# Designing a nanobody against a Chloroflexota nucleotidyltransferase

Target, a nucleotidyltransferase from unclassified Chloroflexota: MKKEKIAESNLSLVQKFKQRLSAITGDVQIILFGSTARGDATEGSDIDICIIVPNLDRNIRDIILEIAWELSFEGGRVIAPVIVERKEIETGLLRFSPFFQTVTKEGIRV

Starting nanobody, numbered sequentially along its chain: QVQLQESGGGLVQAGGSLRLSCAASGSISDFDSVGWYRQAPGKQRELVAHSPRGFPARYADSVKGRFTISRDNAKNTVYLQMNSLKPEDTAVYYCNARRFGRFGPILRYWGQGTQVTVSS

In silico complex, binder last:
Amino acid sequence: MKKEKIAESNLSLVQKFKQRLSAITGDVQIILFGSTARGDATEGSDIDICIIVPNLDRNIRDIILEIAWELSFEGGRVIAPVIVERKEIETGLLRFSPFFQTVTKEGIRV
Amino acid sequence: QVQLQESGGGLVQAGGSLRLSCAASGSISDFDSVGWYRQAPGKQRELVAHSPRGFPARYADSVKGRFTISRDNAKNTVYLQMNSLKPEDTAVYYCNARRFGRFGPILRYWGQGTQVTVSS
């Protein structure tokens, strides 16, 4: 019950994150993972997201981080982004990473 | 791998000041963010101050204007300056640091906490 409300609040905050980022750069994918995706997040837990962008550069990375930090205090918890370029997941070596395999298998696509 | 140790807690009168220190066993310039949390008895741990690398620090509304987070990279230490303390600031204060992995999981480091007690 309490965990279900936390997960809904966390998802809502991540949807707001995606809305803001999509207004600046299109074609982004966001996967919610970690304790929120497992259903065991608490009020103090970070909100872990994997952000897959078509082209990653310093400007896009800085925009993502700025939005994450702005929204972190809205829910009283840190949005913790893992930022990757799409080709790294689709055709690159990250396909073989146990961490990214877990994120793609167990995560919630937003 | 990185260890964080808080110090500087104690008993202080309302209206007083206290500076907490968080010493890191490694370079703090490598952290993507550092922060302070607090936990009062019977309550969940709450974010008090957050200092992301390259961005302005942010504070909980309850401490804004009274608390300041800072770093000393030469000493590998994060500070929390707490002014105009109130009894409701009584809590265990925890230092926290994060490194965001581009090719792996997010690494999080916590200190063991230091008690701050503000008497009326």

All structures and effects on binding here are computed, so they are plausible estimates rather than measurements.

## The CDR2 and CDR3 contact patches

Problem: The first variant changes R to F at position 58, G to N at 104 and I to M at 106. Binder R58 rests on target W69, E70 and F73, G104 grazes target V82, F99 and F100, and I106 lies against target D48, A80 and V82. How does it compare with the start?

Solution: It ranks far lower, so the starting design remains the current lead. F58 meets target S72 and F73, but N104 and M106 make no lasting contact. Losing the isoleucine's fit may matter, although the mutations cannot be judged separately.

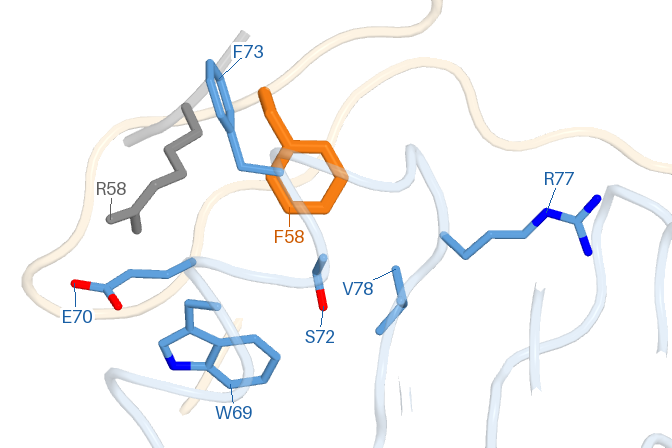
R to F at position 58, with the old side chain gray, the new one orange and target residues, including W69, S72 and F73, blue. Throughout, dashed lines are the polar contacts of just the one model drawn; the text counts only contacts that most of the models share.

Problem: Binder P52 touches target W69, while F55 covers target L65, E66 and W69. What follows from P to K at position 52 with F to R at 55?

Solution: Predicted affinity decreases sharply, and the pair is dropped. No reliable binding arrangement emerges. Long, charged side chains probably substitute poorly for rings against the target's tryptophan.

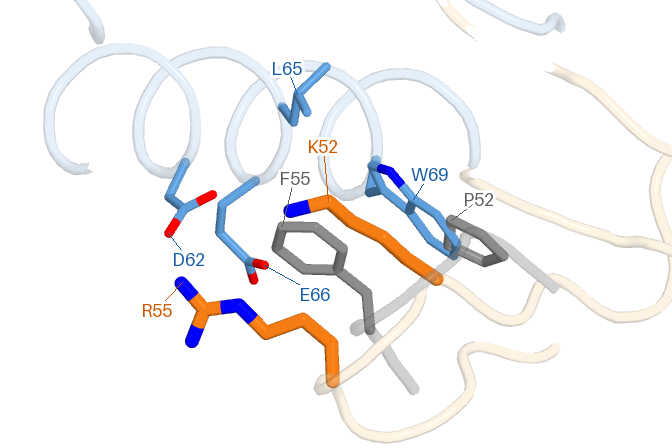
P to K at position 52 and F to R at 55, near target L65, E66 and W69.

Problem: Binder P105 sits on target F99, and R108 forms salt bridges with target D46 and D48. What happens with P to I at position 105 and R to T at 108?

Solution: The variant ranks much lower and is set aside. Its placement on the target is uncertain. Threonine cannot pair charges with the aspartates, and removing proline may also loosen CDR3.

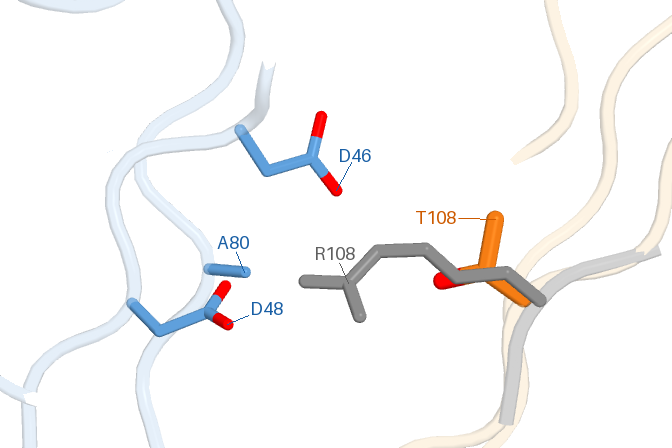
R to T at position 108, overlaid on the earlier pose beside target D46, D48 and A80.

Problem: Binder H50 and R58 both contact target W69 and F73, and R58 also reaches target E70. How do H to W at position 50 and R to W at 58 fare?

Solution: Predicted affinity increases, making this the current lead. W50 spans target W69, S72, F73 and V78, while W58 lies on target F73 and G76. The broad rings plausibly bury more of this largely nonpolar patch, though neither earns the credit alone.

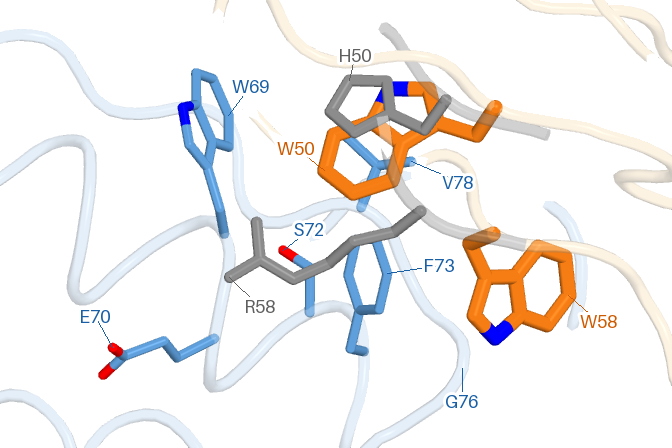
H to W at position 50 and R to W at 58, with target W69, F73, G76 and V78.

## The aspartate pair and the nonpolar surfaces

Problem: In the current lead, binder F55 touches target W69, E70 and F73, F103 touches target E88 and L94, and R108 bridges target D46 and D48. What comes of F to Y at position 55, F to I at 103 and R to T at 108?

Solution: This combination ranks far lower and is discarded. No dependable complex is modelled. The loss of arginine's charge is again a suspect, alongside the altered aromatic positions.

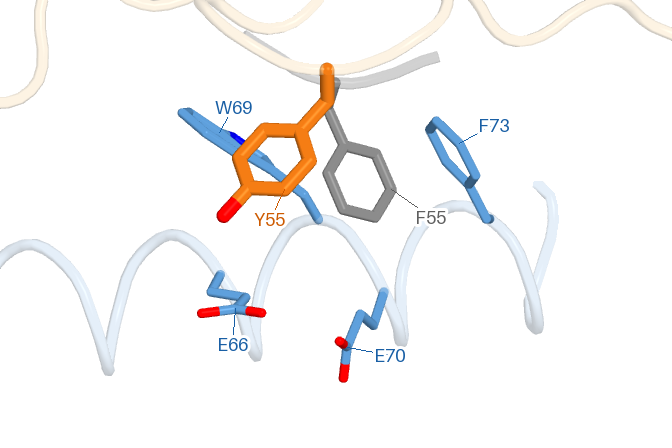
F to Y at position 55, beside target E66, W69, E70 and F73.

Problem: Another variant makes F to M at position 103, beside target E88 and L94, and R to V at 108, which pairs with the target aspartates. Where does it rank?

Solution: Far lower than the current lead, which stays. Its binding mode is unresolved. Methionine is hydrophobic but lacks a flat ring, and valine cannot form salt bridges, so either could contribute.

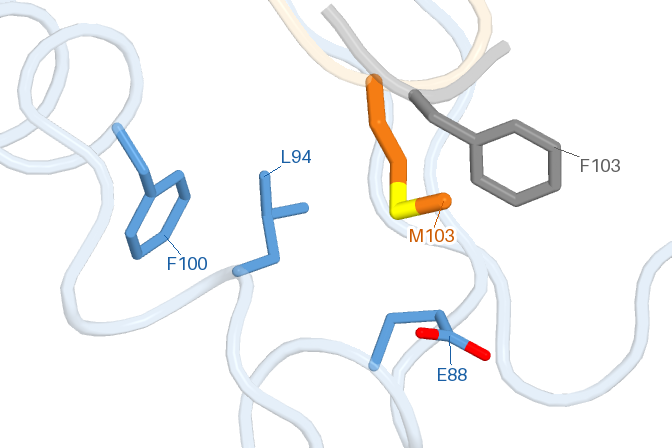
F to M at position 103, near target E88, L94 and F100.

Problem: Binder D32, in CDR1, skims target R61 and W69. Binder W50 covers target W69, S72, F73 and V78, and R98 pairs with target D46 and touches V78. What do D to S at position 32, W to K at 50 and R to Y at 98 do?

Solution: They bring a large decrease in predicted affinity, and none is kept. The nanobody cannot be placed reliably, perhaps because aromatic packing and a charge pair are removed together.

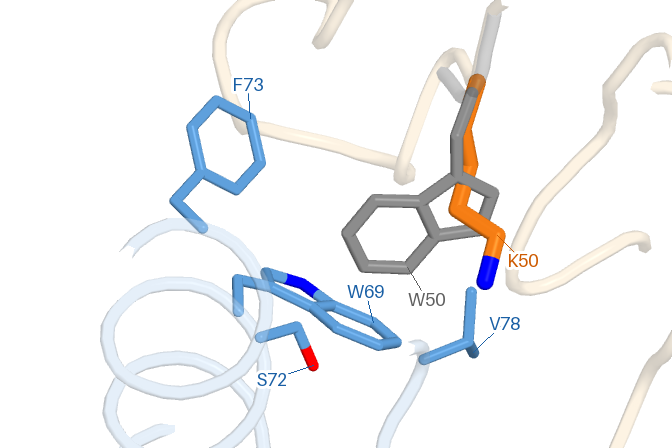
W to K at position 50, overlaid on the earlier pose with target W69, S72, F73 and V78.

Problem: Binder F100 nestles among target L65, W69, A80 and P81, R102 touches target R61, and R108 holds the target aspartates. What is the effect of F to W at position 100, R to S at 102 and R to Y at 108?

Solution: The variant ranks much lower, leaving the current lead in place. No trustworthy pose results. Tryptophan may crowd its site, and tyrosine offers the aspartates no positive charge.

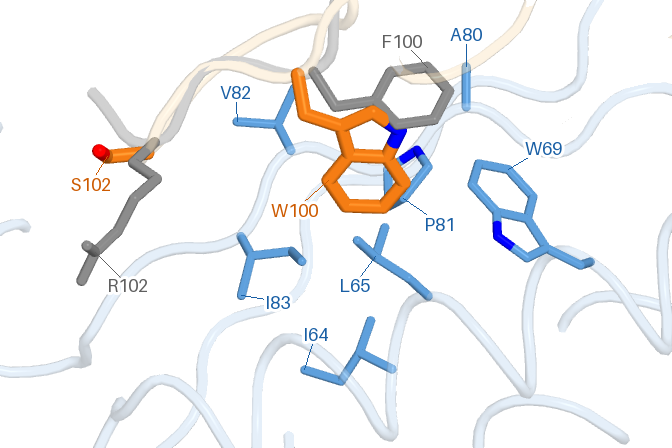
F to W at position 100 and R to S at 102, overlaid on the earlier pose near target L65, W69 and P81.

## CDR3 along the target strand

Problem: Binder G104 lightly brushes target V82, F99 and F100. How does G to Q at position 104 fare alone?

Solution: It ranks higher and becomes the current lead. Q104 only grazes target V82 and F100, so its own contacts do not explain the gain. Elsewhere, binder P56 gains a backbone hydrogen bond to target W69 and F55 reaches target L65 and E66, while binder W50, P52 and F55 leave target F73.

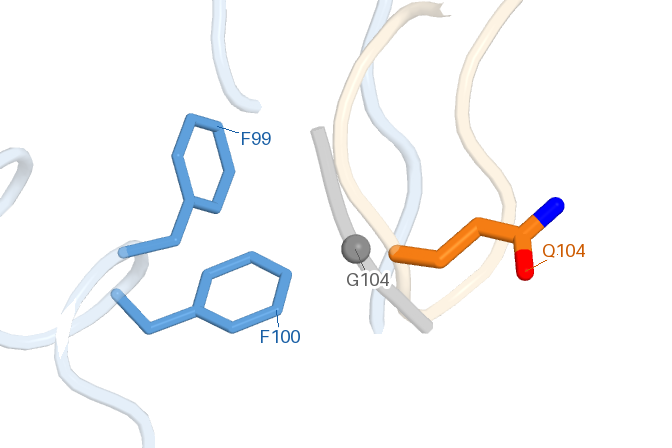
G to Q at position 104, beside target F99 and F100.

Problem: Binder F100 now rests against target L65, A80 and P81. What does F to L at position 100 do?

Solution: Predicted affinity decreases, so phenylalanine stays. Leucine scarcely reaches target L65 and P81, and binder G101 loses its backbone hydrogen bond with target P81. The phenyl ring seems to fill this site and steady the neighbouring backbone.

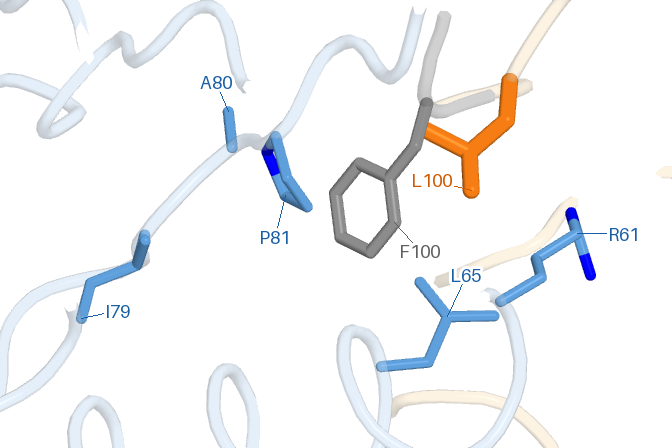
F to L at position 100, with target L65, A80 and P81.

Problem: Binder R53 has no stable partner, F100 contacts target L65, A80 and P81, and I106 contacts target D48, A80 and V82. What about R to W at position 53, F to Y at 100 and I to L at 106?

Solution: Together they rank far lower and are rejected. W53 finds no partner either, Y100 just brushes target P81, and L106 retains only target A80. Binder G101 loses its backbone hydrogen bonds with target P81 and I83, suggesting that even similar side chains can disturb the fit along this strand.

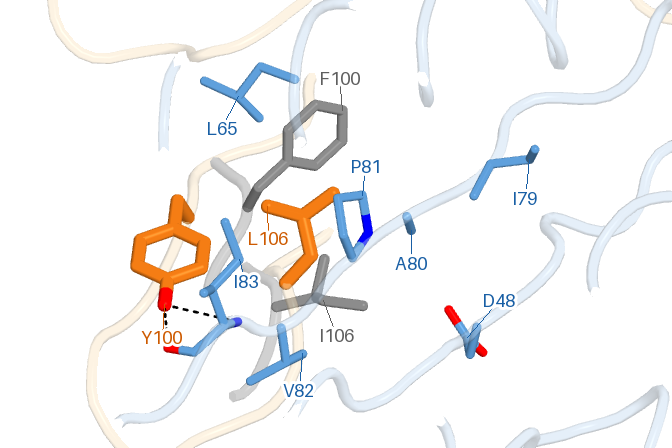
F to Y at position 100 and I to L at 106, near target D48, A80, P81 and V82.

## Around target V78 and L94

Problem: Binder W50 contacts target W69, S72 and V78, while P52 only skims target W69. How do W to H at position 50 and P to L at 52 compare?

Solution: Predicted affinity is essentially unchanged, and the current lead is retained. H50 keeps only target V78, while L52 settles against target W69. A gain at one position may offset a loss at the other.

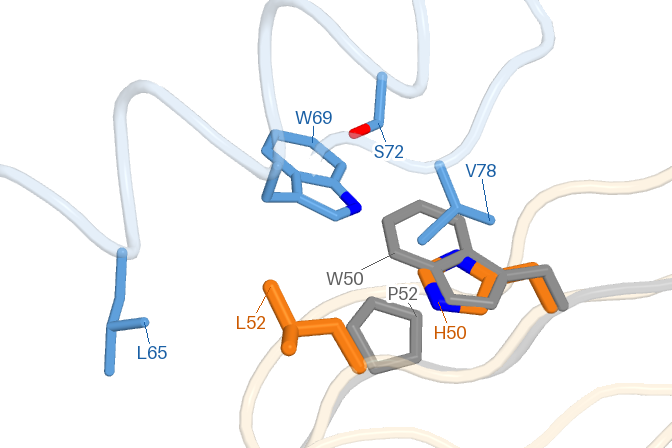
W to H at position 50 and P to L at 52, beside target W69, S72 and V78.

Problem: Binder W50 lies on target W69, S72 and V78, and W58 on target F73 and G76. Binder F103 contacts target L56, V84, E85, E88 and L94, and its backbone bonds to that of target I83. What follows from W to Y at position 50, W to F at 58 and F to Y at 103?

Solution: The variant ranks higher and takes over as the current lead. Y50 touches target W69 and V78 and adds a hydrogen bond to the backbone of target R77, while F58 and Y103 keep their predecessors' partners. Binder S33 and F100 also gain contact with target W69. The new bond may help, but no mutation is isolated.

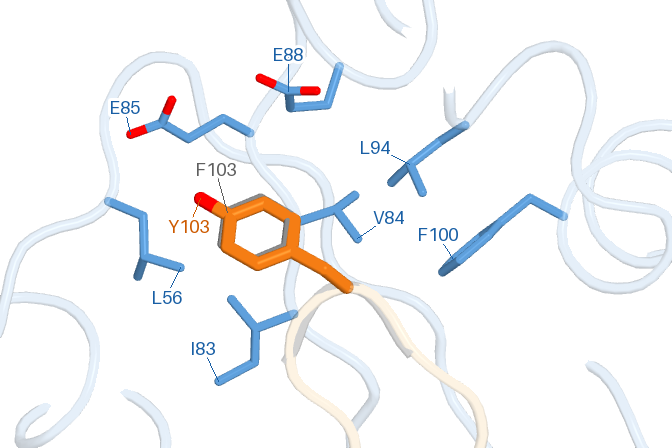
F to Y at position 103, among target L56, I83, V84, E85, E88 and L94.

## The acidic sites and the CDR3 tip

Problem: Binder P56 now lacks a steady contact, Q104 grazes target V82 and F100, and R108 bridges target D46 and D48. What results from P to K at position 56, Q to E at 104 and R to K at 108?

Solution: Predicted affinity decreases greatly, and the mutations are dropped. In a changed pose, K56 pairs with target E66, E104 brushes target P98 and F99, and K108 bridges only target D48. Lysine may not span the aspartates as arginine's forked tip does, though the other mutations cloud that inference.

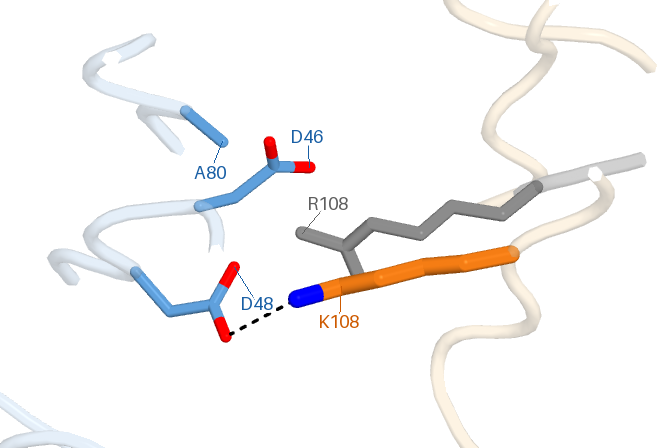
R to K at position 108, with target D46, D48 and A80.

Problem: Binder F58 covers target F73 and G76, F100 meets target L65, W69, A80 and P81, and Y103 fills the site around target V84 and L94. How do F to L at position 58, F to L at 100 and Y to L at 103 fare?

Solution: They rank far lower, so the rings stay. L58 still finds target W69, S72 and F73, but L100 keeps only target A80 and P81, and L103 only target L94. Binder G101 again loses its bond to target P81. Leucine probably underfills the CDR3 sites.

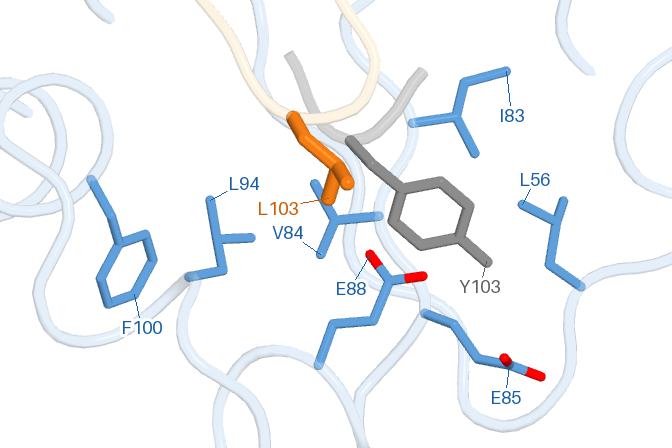
Y to L at position 103, near target L56, V84, E88 and L94.

Problem: Binder P105 leans on target F99. What happens with P to M at position 105 alone?

Solution: Predicted affinity decreases steeply, and proline is kept. M105 still touches target F99, but contacts shift elsewhere: binder S33 and Y50 leave target W69, while framework Y37 gains a hydrogen bond to target D46. Proline's value likely lies in shaping the loop.

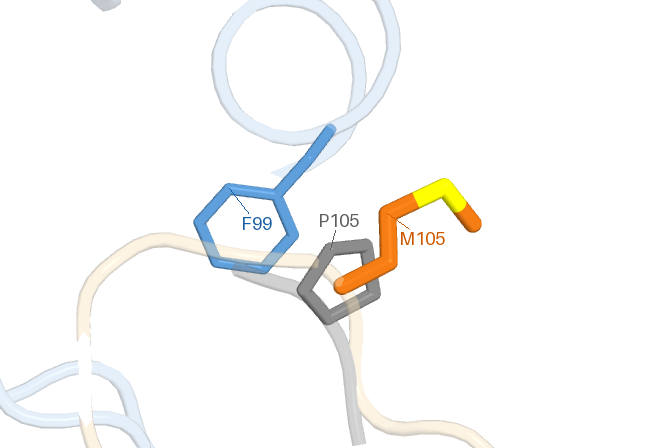
P to M at position 105, beside target F99.

## The whole interface

The best design ranks far higher than the start. It carries H to Y at position 50, R to F at 58, F to Y at 103 and G to Q at 104.

Its sequence: QVQLQESGGGLVQAGGSLRLSCAASGSISDFDSVGWYRQAPGKQRELVAYSPRGFPAFYADSVKGRFTISRDNAKNTVYLQMNSLKPEDTAVYYCNARRFGRYQPILRYWGQGTQVTVSS

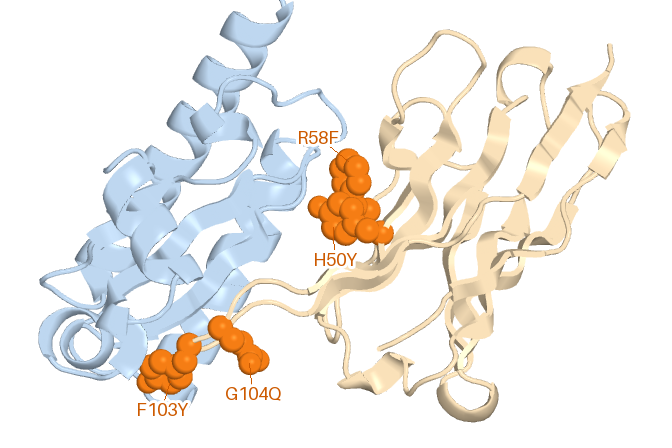
The final complex, with the target pale blue, the binder pale orange and side chains that differ from the start as orange spheres.

In CDR2, the predictions favor aromatic side chains at binder positions 50, 55 and 58, facing the target patch of W69, F73 and V78. Tyrosine at 50 also offers a hydrogen bond to the target backbone.

In CDR3, they favor phenylalanine at 100, an aromatic ring at 103, glutamine over glycine at 104, proline at 105 and isoleucine at 106. This arrangement lets the backbone of binder G101 and Y103 pair with the target strand at P81 and I83. Binder R98 supplies positive charge to target D46, and R108 to both D46 and D48.

The predictions argue against leucine at 100 and methionine at 105, each tested alone. They also disfavor replacing R108, removing the ring at 103 and placing positive charges at 50, 52 or 55, although that evidence comes only from combined mutations.